The target surface covered here mixes aromatic side chains with charged and polar ones, spread over strands, loops and a stretch of helix. It belongs to the [ribosomal protein bS18]-alanine N-acetyltransferase of a Marinimicrobia bacterium, and the binder is a nanobody. All structures and effects come from a computer model's assessment of the interface, not from measurement.

Target sequence: MLSQYIYQNMNMSRLMIVRAENNHLKDIVNIEGHSFGKPWTYQSFSSEIMNEAGSNWVYVNNNQVKGYLFGWKIDFDYHINNIAVDVLERRKGIAGKMIDNIIFNLNIKNIFLEVSALNTEAIKLYQKIGFKESGVRLKYYHDRSDAILYQMKIK

Starting nanobody: QVQLQESGGGLVQAGGSLRLSCAVSGSIKIIKDMDWYRQAPGKQRELVASLAHNGETNYADSVKGRFTITRDNAKNTVYLQMNSLKPEDTAVYYCHALILSASGSGTFQDYWGQGTQVTVSS

Co-folded model of the target and the binder:
Amino acid sequence: MLSQYIYQNMNMSRLMIVRAENNHLKDIVNIEGHSFGKPWTYQSFSSEIMNEAGSNWVYVNNNQVKGYLFGWKIDFDYHINNIAVDVLERRKGIAGKMIDNIIFNLNIKNIFLEVSALNTEAIKLYQKIGFKESGVRLKYYHDRSDAILYQMKIK
Amino acid sequence: QVQLQESGGGLVQAGGSLRLSCAVSGSIKIIKDMDWYRQAPGKQRELVASLAHNGETNYADSVKGRFTITRDNAKNTVYLQMNSLKPEDTAVYYCHALILSASGSGTFQDYWGQGTQVTVSS
């Protein structure tokens, strides 16, 4: 059962988390470029919006995208492919709210993600949200950093 | 039983071209990344080209501008077009993919082909 706190947050932000569409891509690419050393391109985000397995979401405030969550829903599992929050909007729980939206709306049993071992800030966030380390892919990323595998089981 | 099968290797003169193929077969839910690695005698295996699920490509500096990775999603096949080949490109080339199998545990797993030899003579 999701906590009462999680349900309250989803209700208070019901118009703030919506499906990602082409009209969000300019804002998404801008956030992406400030968040990662090797950002996805506009075309890559557009391709993922068109992906049949895609379940992609944006957090919007005042008609501006403040964060996004791109992933695949496959059976009862959700695989996070990209998640970021606008630098100026960080530490406001936006990443957690987007993940709670997936849990609430998609009837999933597991969430999986992979993160560079060098991204210590993201790792701290995932651990706080409830992800557990489940493995490592050595030297997986272009910068030769390891990928740490995380899983969260949903009750 | 997901399997990767490389083909297209062989002997070629310097300056020539080869096209490698890697077909993925078996019970597949989704293929995430598909990559080419190579290993020359006495050297460590190195990434040559990668193709992410979102279409992003990456190339080793030594092959940029000469090699092109593409995929055919309908055939579950990845290709490596290798142009302007040099003797230094001589290696065994390995296909790699991250795949969620239809009968698996819900996690992506690494799958490797057996390799195909490319020999570039001067």

Numbering runs sequentially along each chain, without an antibody scheme. Every swap is in the binder, and each mutant is compared with the template, the best design so far.

## Mutant 1

The swaps are K to T at position 32 (CDR1) and G to H at 106 (CDR3). K32 lies against target W72 and forms a salt bridge with E114, while G106 grazes target D77, H79 and F112. If this mutant were made, would it lose grip on the target?

Result: Yes, its predicted grip loosens greatly, and the template stays. H106 hydrogen-bonds to D77 and touches F112. T32 still reaches W72 but has no charge to offer E114, a loss that may outweigh those gains.

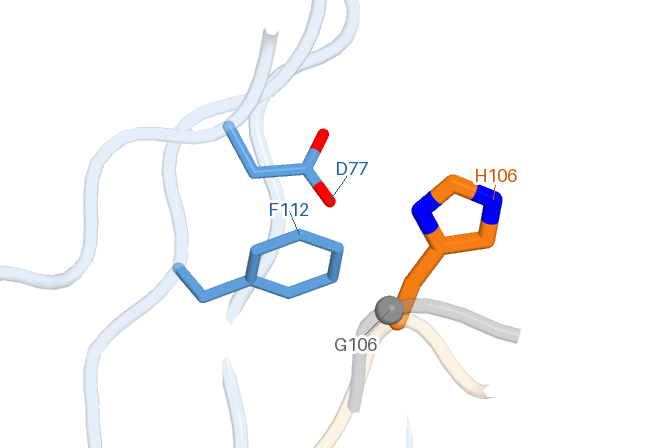
G to H at 106 near target D77 and F112, with the old side chain gray, the new one orange and target residues blue. Dashes in these pictures mark polar contacts in a single prediction; the text counts only contacts that most of the models share.

## Mutant 2

K becomes N at position 32, and D becomes N at 33. K32 meets target W72 and E114, and D33 hydrogen-bonds to target Y140. Would you expect these swaps to loosen the binder's hold?

Result: Yes, the modelled hold loosens, so both are dropped. N32 keeps only W72, and N33 merely brushes Y140. Losing either polar link could be responsible.

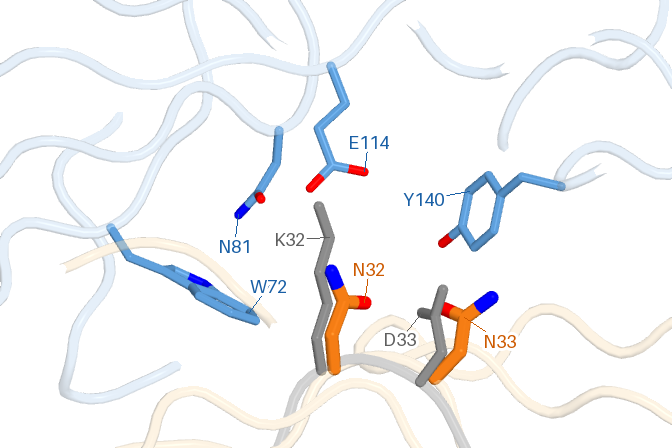
K to N at 32 and D to N at 33, with target W72, N81, E114 and Y140.

## Mutant 3

In CDR1, I becomes M at position 30, and D becomes E at 33. I30 rests on target W72 and I74, and D33 bonds to target Y140. What does this do to the strength of the complex?

Result: It is predicted to strengthen it, and both swaps enter the template. M30 has the same partners, while E33 keeps the hydrogen bond and also lies against Y140. Longer, flexible side chains of similar chemistry may fit more closely.

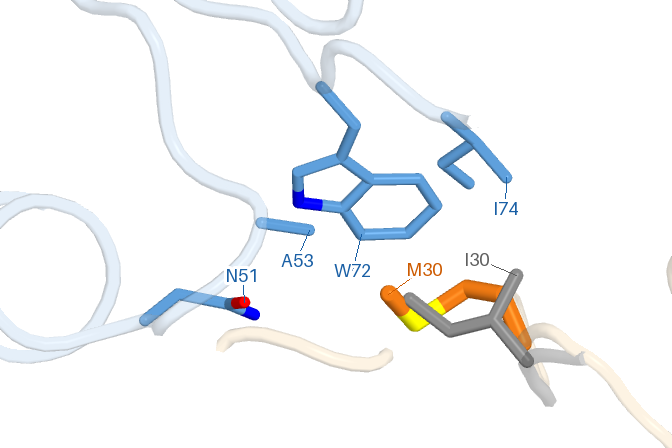
I to M at 30, with target N51, A53, W72 and I74.

## Mutant 4

The swaps are N to W at position 54 (CDR2) and T to Q at 107 (CDR3). N54 touches target W40, S44 and E48, with a backbone hydrogen bond to S44. T107 touches target F112. Would this mutant lose grip?

Result: No, its computed grip tightens, and both swaps are carried forward. W54 keeps the old contacts and adds W72 and N81, while Q107 stays on F112. Binder H53 leaves target W40 and E48 to bond with N51, and binder G106 gains a backbone bond to target H79. The larger ring plausibly covers more surface, but the credit cannot be divided.

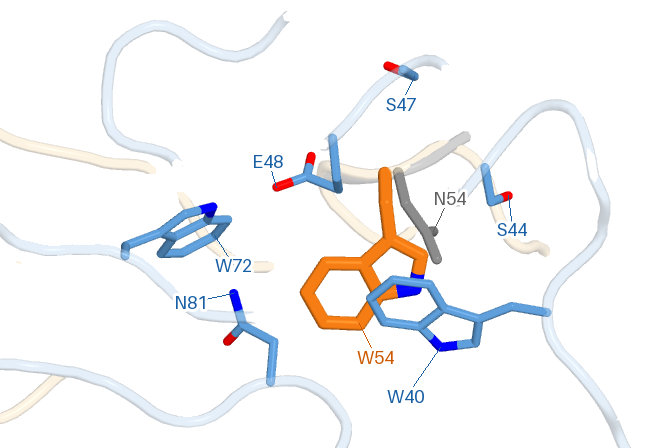
N to W at 54, with target W40, S44, S47, E48, W72 and N81.

## Mutant 5

K becomes R at position 29 (CDR1), and Y becomes W at 59 (CDR2). K29 touches target I74 and pairs with D75, while Y59 skims target H142. Should the hold loosen?

Result: No, the predicted hold is essentially unchanged, and the template stays. R29 gives up I74 but keeps the salt bridge, suggesting that either positive side chain serves. W59 remains marginal.

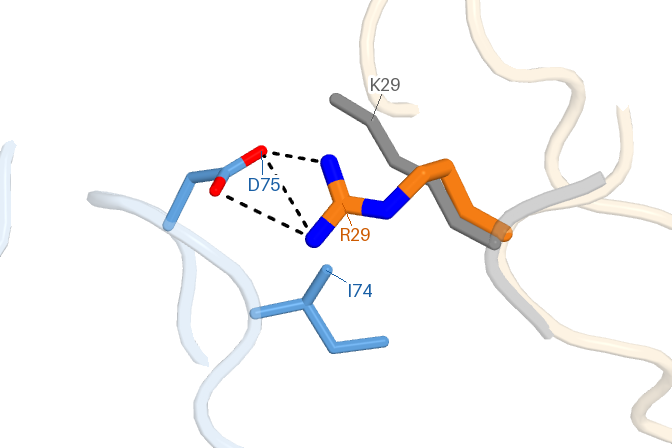
K to R at 29, with target I74 and D75.

## Mutant 6

E returns to D at position 33, and W to N at 54. E33 bonds to and leans on target Y140, while W54 spans target W40, S44, E48, W72 and N81. What happens to the strength of the complex?

Result: It weakens in the model, and neither swap is kept. D33 retains only its hydrogen bond, and N54 no longer reaches W72 or N81. Binder H53 returns to target W40 and E48, but binder K32 loses its salt bridge to target E114. The shorter side chains may support the surrounding fit less well.

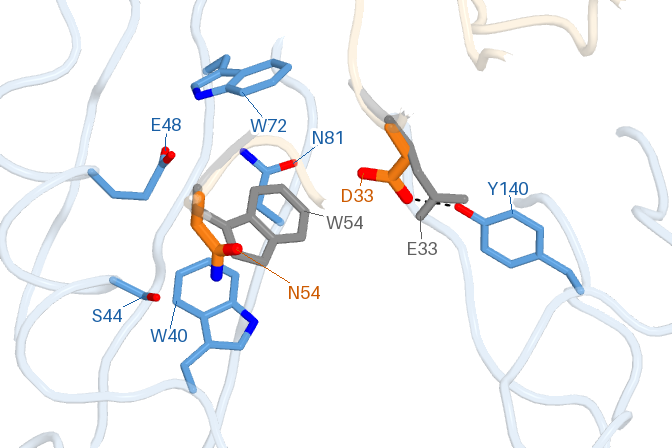
W to N at 54 and E to D at 33, with target W40, S44, E48, W72, N81 and Y140.

## Mutant 7

The swaps are K to H at position 29 and K to W at 32. These lysines rest on target I74 and W72 and pair with D75 and E114, respectively. Would this mutant lose grip?

Result: Yes, its predicted grip loosens sharply, and the template stays. The model cannot place the binder reliably, so new contacts are unknown. Removing positive charges that face acidic residues is a plausible cause.

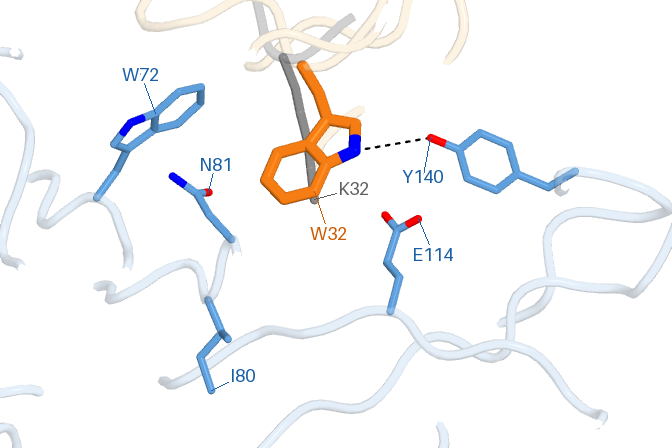
K to W at 32, with target W72, I80, N81, E114 and Y140.

## Mutant 8

K becomes Y at position 32, and F becomes V at 108 (CDR3). K32 meets target W72 and E114. F108 sits against target W72 and H79, with a backbone hydrogen bond to R137. Would you expect a looser hold?

Result: Yes, the computed hold is far looser, and both swaps are dropped. No trustworthy binding arrangement emerges. Tyrosine lacks lysine's charge and valine lacks phenylalanine's ring, so either may be responsible.

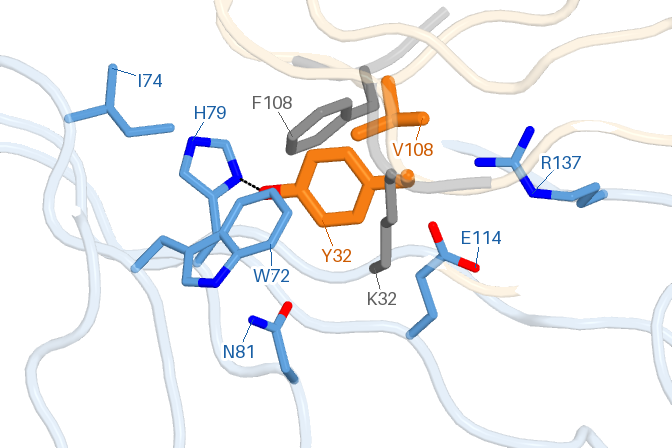
K to Y at 32 and F to V at 108, with target W72, I74, H79, N81, E114 and R137.

## Mutant 9

W becomes N at position 54, and I becomes L at 99 (CDR3). W54 stretches from the target helix to W72 and N81, while I99 has no consistent partner. How does the strength of the complex respond?

Result: Nothing notable is predicted, and the template stays. N54 again loses W72 and N81 but keeps its backbone bond to S44, and L99 stays clear of the target. Tryptophan therefore seems dispensable here, unless L99 compensates indirectly. The decline in mutant 6 may owe more to position 33 or to that combination.

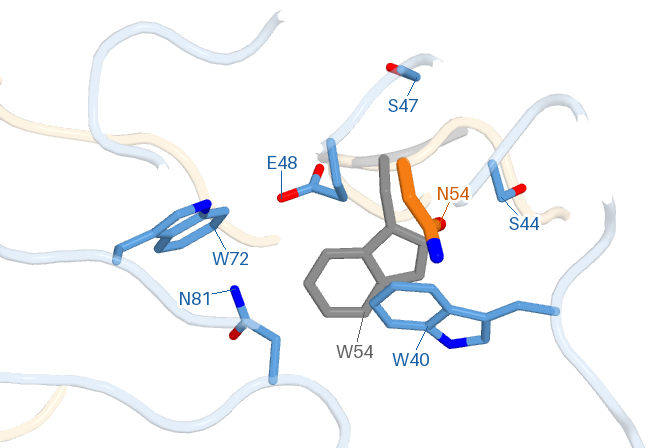
W to N at 54, with target W40, S44, S47, E48, W72 and N81.

## Mutant 10

The swaps are E to D at position 56 (CDR2) and L to F at 98 (CDR3). E56 touches target W40 and hydrogen-bonds to T41 and S44. L98 touches target R137 and Y140. Would this mutant lose grip?

Result: No, its modelled grip tightens, and both swaps join the template. D56 keeps the hydrogen bonds, including that to the T41 backbone, and F98 lies against E114 and R137. Binder K32, H53 and L100 gain contacts with target N81, E48 and H79, respectively, while binder E33 leaves target Y140. A shorter acid and a broader ring may together seat the loops better.

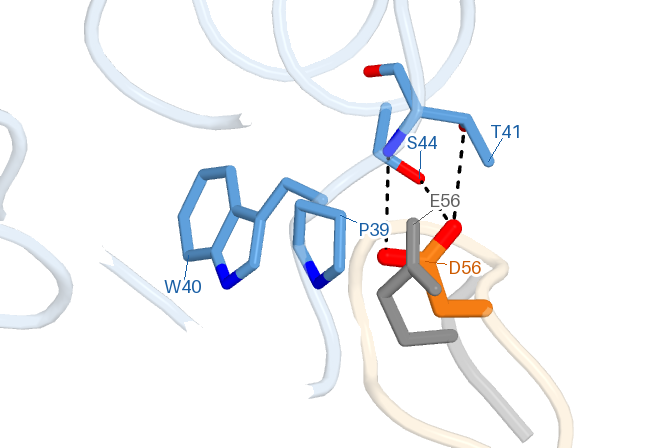
E to D at 56, with target P39, W40, T41 and S44.

## Mutant 11

K becomes N at position 32, and D becomes N at 56. K32 now engages target W72, N81 and E114, and D56 bonds to target T41 and S44. Should the hold loosen?

Result: Yes, the predicted hold loosens greatly, and the template stays. The binder docks differently, with N32 at target K97 and D100, and N56 without a stable partner. Neutralizing both side chains probably removes anchors for the earlier orientation.

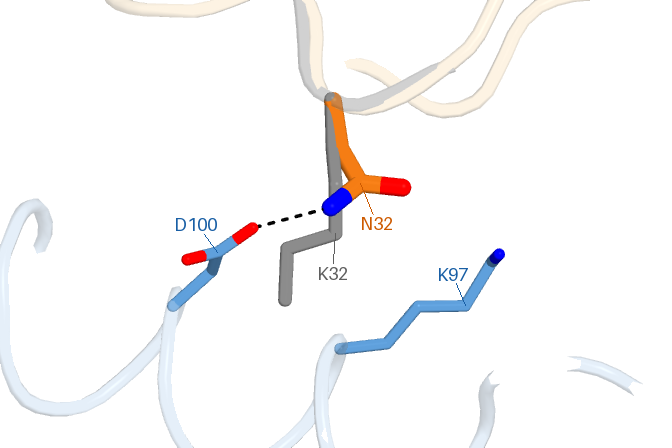
K to N at 32, with the old binder laid onto the new pose beside target K97 and D100.

## Mutant 12

S becomes P at position 50 (CDR2), and D becomes N at 110 (CDR3). S50 makes no lasting target contact, while D110 forms a salt bridge with target R137. What does this do to the strength of the complex?

Result: It is predicted to weaken it, so neither swap is kept. N110 touches R137 and Y140 but cannot pair charges, a likely cost. P50 stays off the target, though proline could disturb the binder's backbone.

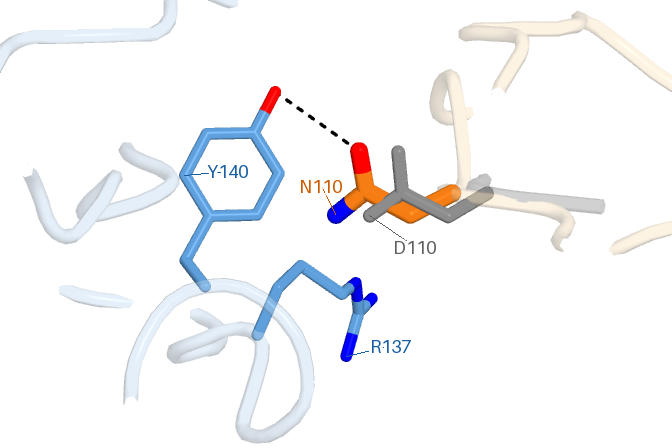
D to N at 110, with target R137 and Y140.

## Mutant 13

The swaps are N to P at position 58 (CDR2) and F to V at 108. N58 grazes target K38, and F108 rests on target W72 and H79. Would this mutant lose grip?

Result: Yes, its computed grip loosens sharply, and the template stays. V108 makes a backbone bond to R137 but loses both ring contacts. P58 touches target H142, and binder D56 loses its bonds to target T41 and S44. Valine is probably too small, and proline may also distort CDR2.

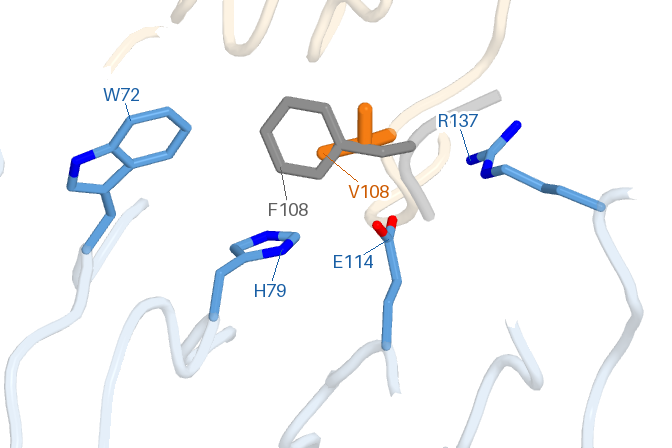
F to V at 108, with target W72, H79, E114 and R137.

## Mutant 14

K becomes N at position 32, and W becomes V at 54. Both old residues reach target W72 and N81, with K32 also pairing with E114 and W54 touching W40, S44 and E48. Would you expect a looser hold?

Result: Yes, the modelled hold is much looser, and both swaps are dropped. N32 keeps only W72, V54 loses W72 and N81, and binder D56 lets go of target T41. Since mutant 9 tolerates a smaller residue at 54, the missing lysine is the likelier cause, though valine may contribute.

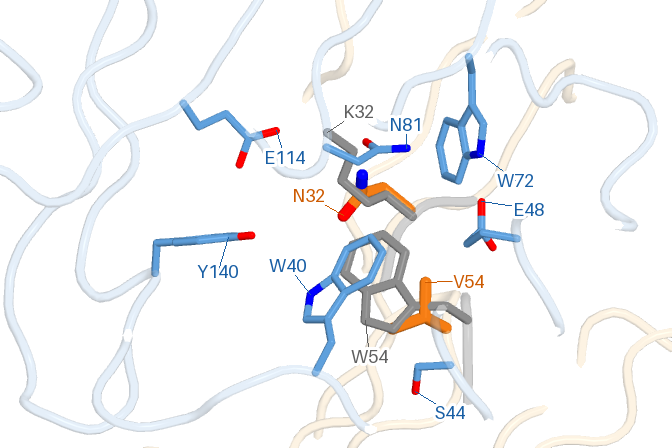
W to V at 54 and K to N at 32, with target W40, S44, E48, W72, N81, E114 and Y140.

## Mutant 15

W becomes L at position 54, and L becomes N at 100 (CDR3). W54 covers target W40, S44, E48, W72 and N81, and L100 rests on target I74 and H79. What happens to the strength of the complex?

Result: It weakens greatly in the prediction, and the template stays. L54 loses W72, N81 and the backbone bond to S44, while N100 hydrogen-bonds to H79 but leaves I74. Binder K32 and D56 lose their bonds to target N81 and T41, respectively. Reduced hydrophobic cover and a disturbed polar network may both matter.

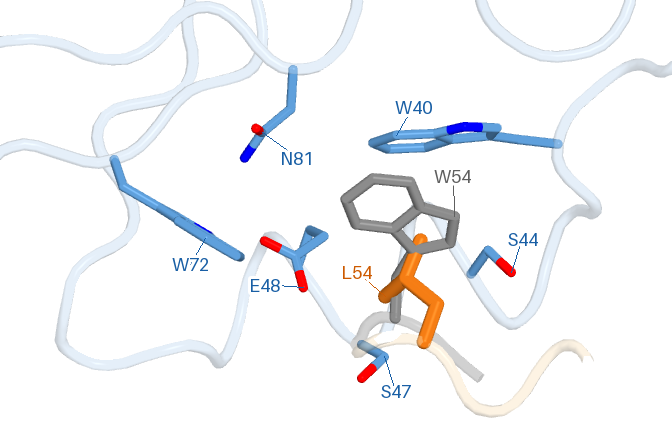
W to L at 54, with target W40, S44, S47, E48, W72 and N81.

## What this target wants

The best design is mutant 10, with a confidently modelled interface and far stronger predicted binding than the start. It carries M30, E33, W54, D56, F98 and Q107.

Final nanobody: QVQLQESGGGLVQAGGSLRLSCAVSGSIKMIKEMDWYRQAPGKQRELVASLAHWGDTNYADSVKGRFTITRDNAKNTVYLQMNSLKPEDTAVYYCHAFILSASGSGQFQDYWGQGTQVTVSS

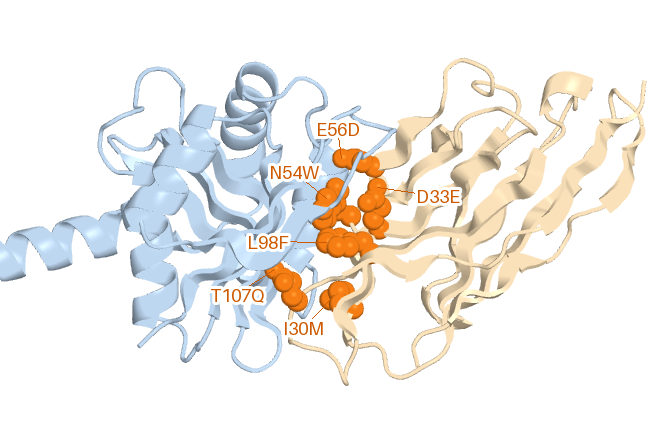
The final complex, with the target pale blue, the binder pale orange and side chains that differ from the start as orange spheres.

The predictions favor matched charges around a hydrophobic center, although swaps always come in pairs, so individual roles are inferred. Binder position 32 appears to need lysine, which lies along target W72 and reaches N81 and E114; every mutant replacing it fares worse. Position 29 accepts K or R opposite target D75. Acids suit binder positions 33 and 110, both paired with target R137 in the final model, and position 56, facing target T41 and S44.

The target patch of W72, I74 and H79 favors hydrophobic side chains, supplied by binder M30, L100 and F108. Binder F98 adds a ring against target E114 and R137, and binder Q107 ends up touching target F112 and L149 and bonding to S134. At binder position 54, W gives the widest coverage, though N can be tolerated.

The predictions argue against neutralizing binder positions 32, 56 or 110, shrinking the ring at 108, making 100 polar, or placing proline at 50 or 58.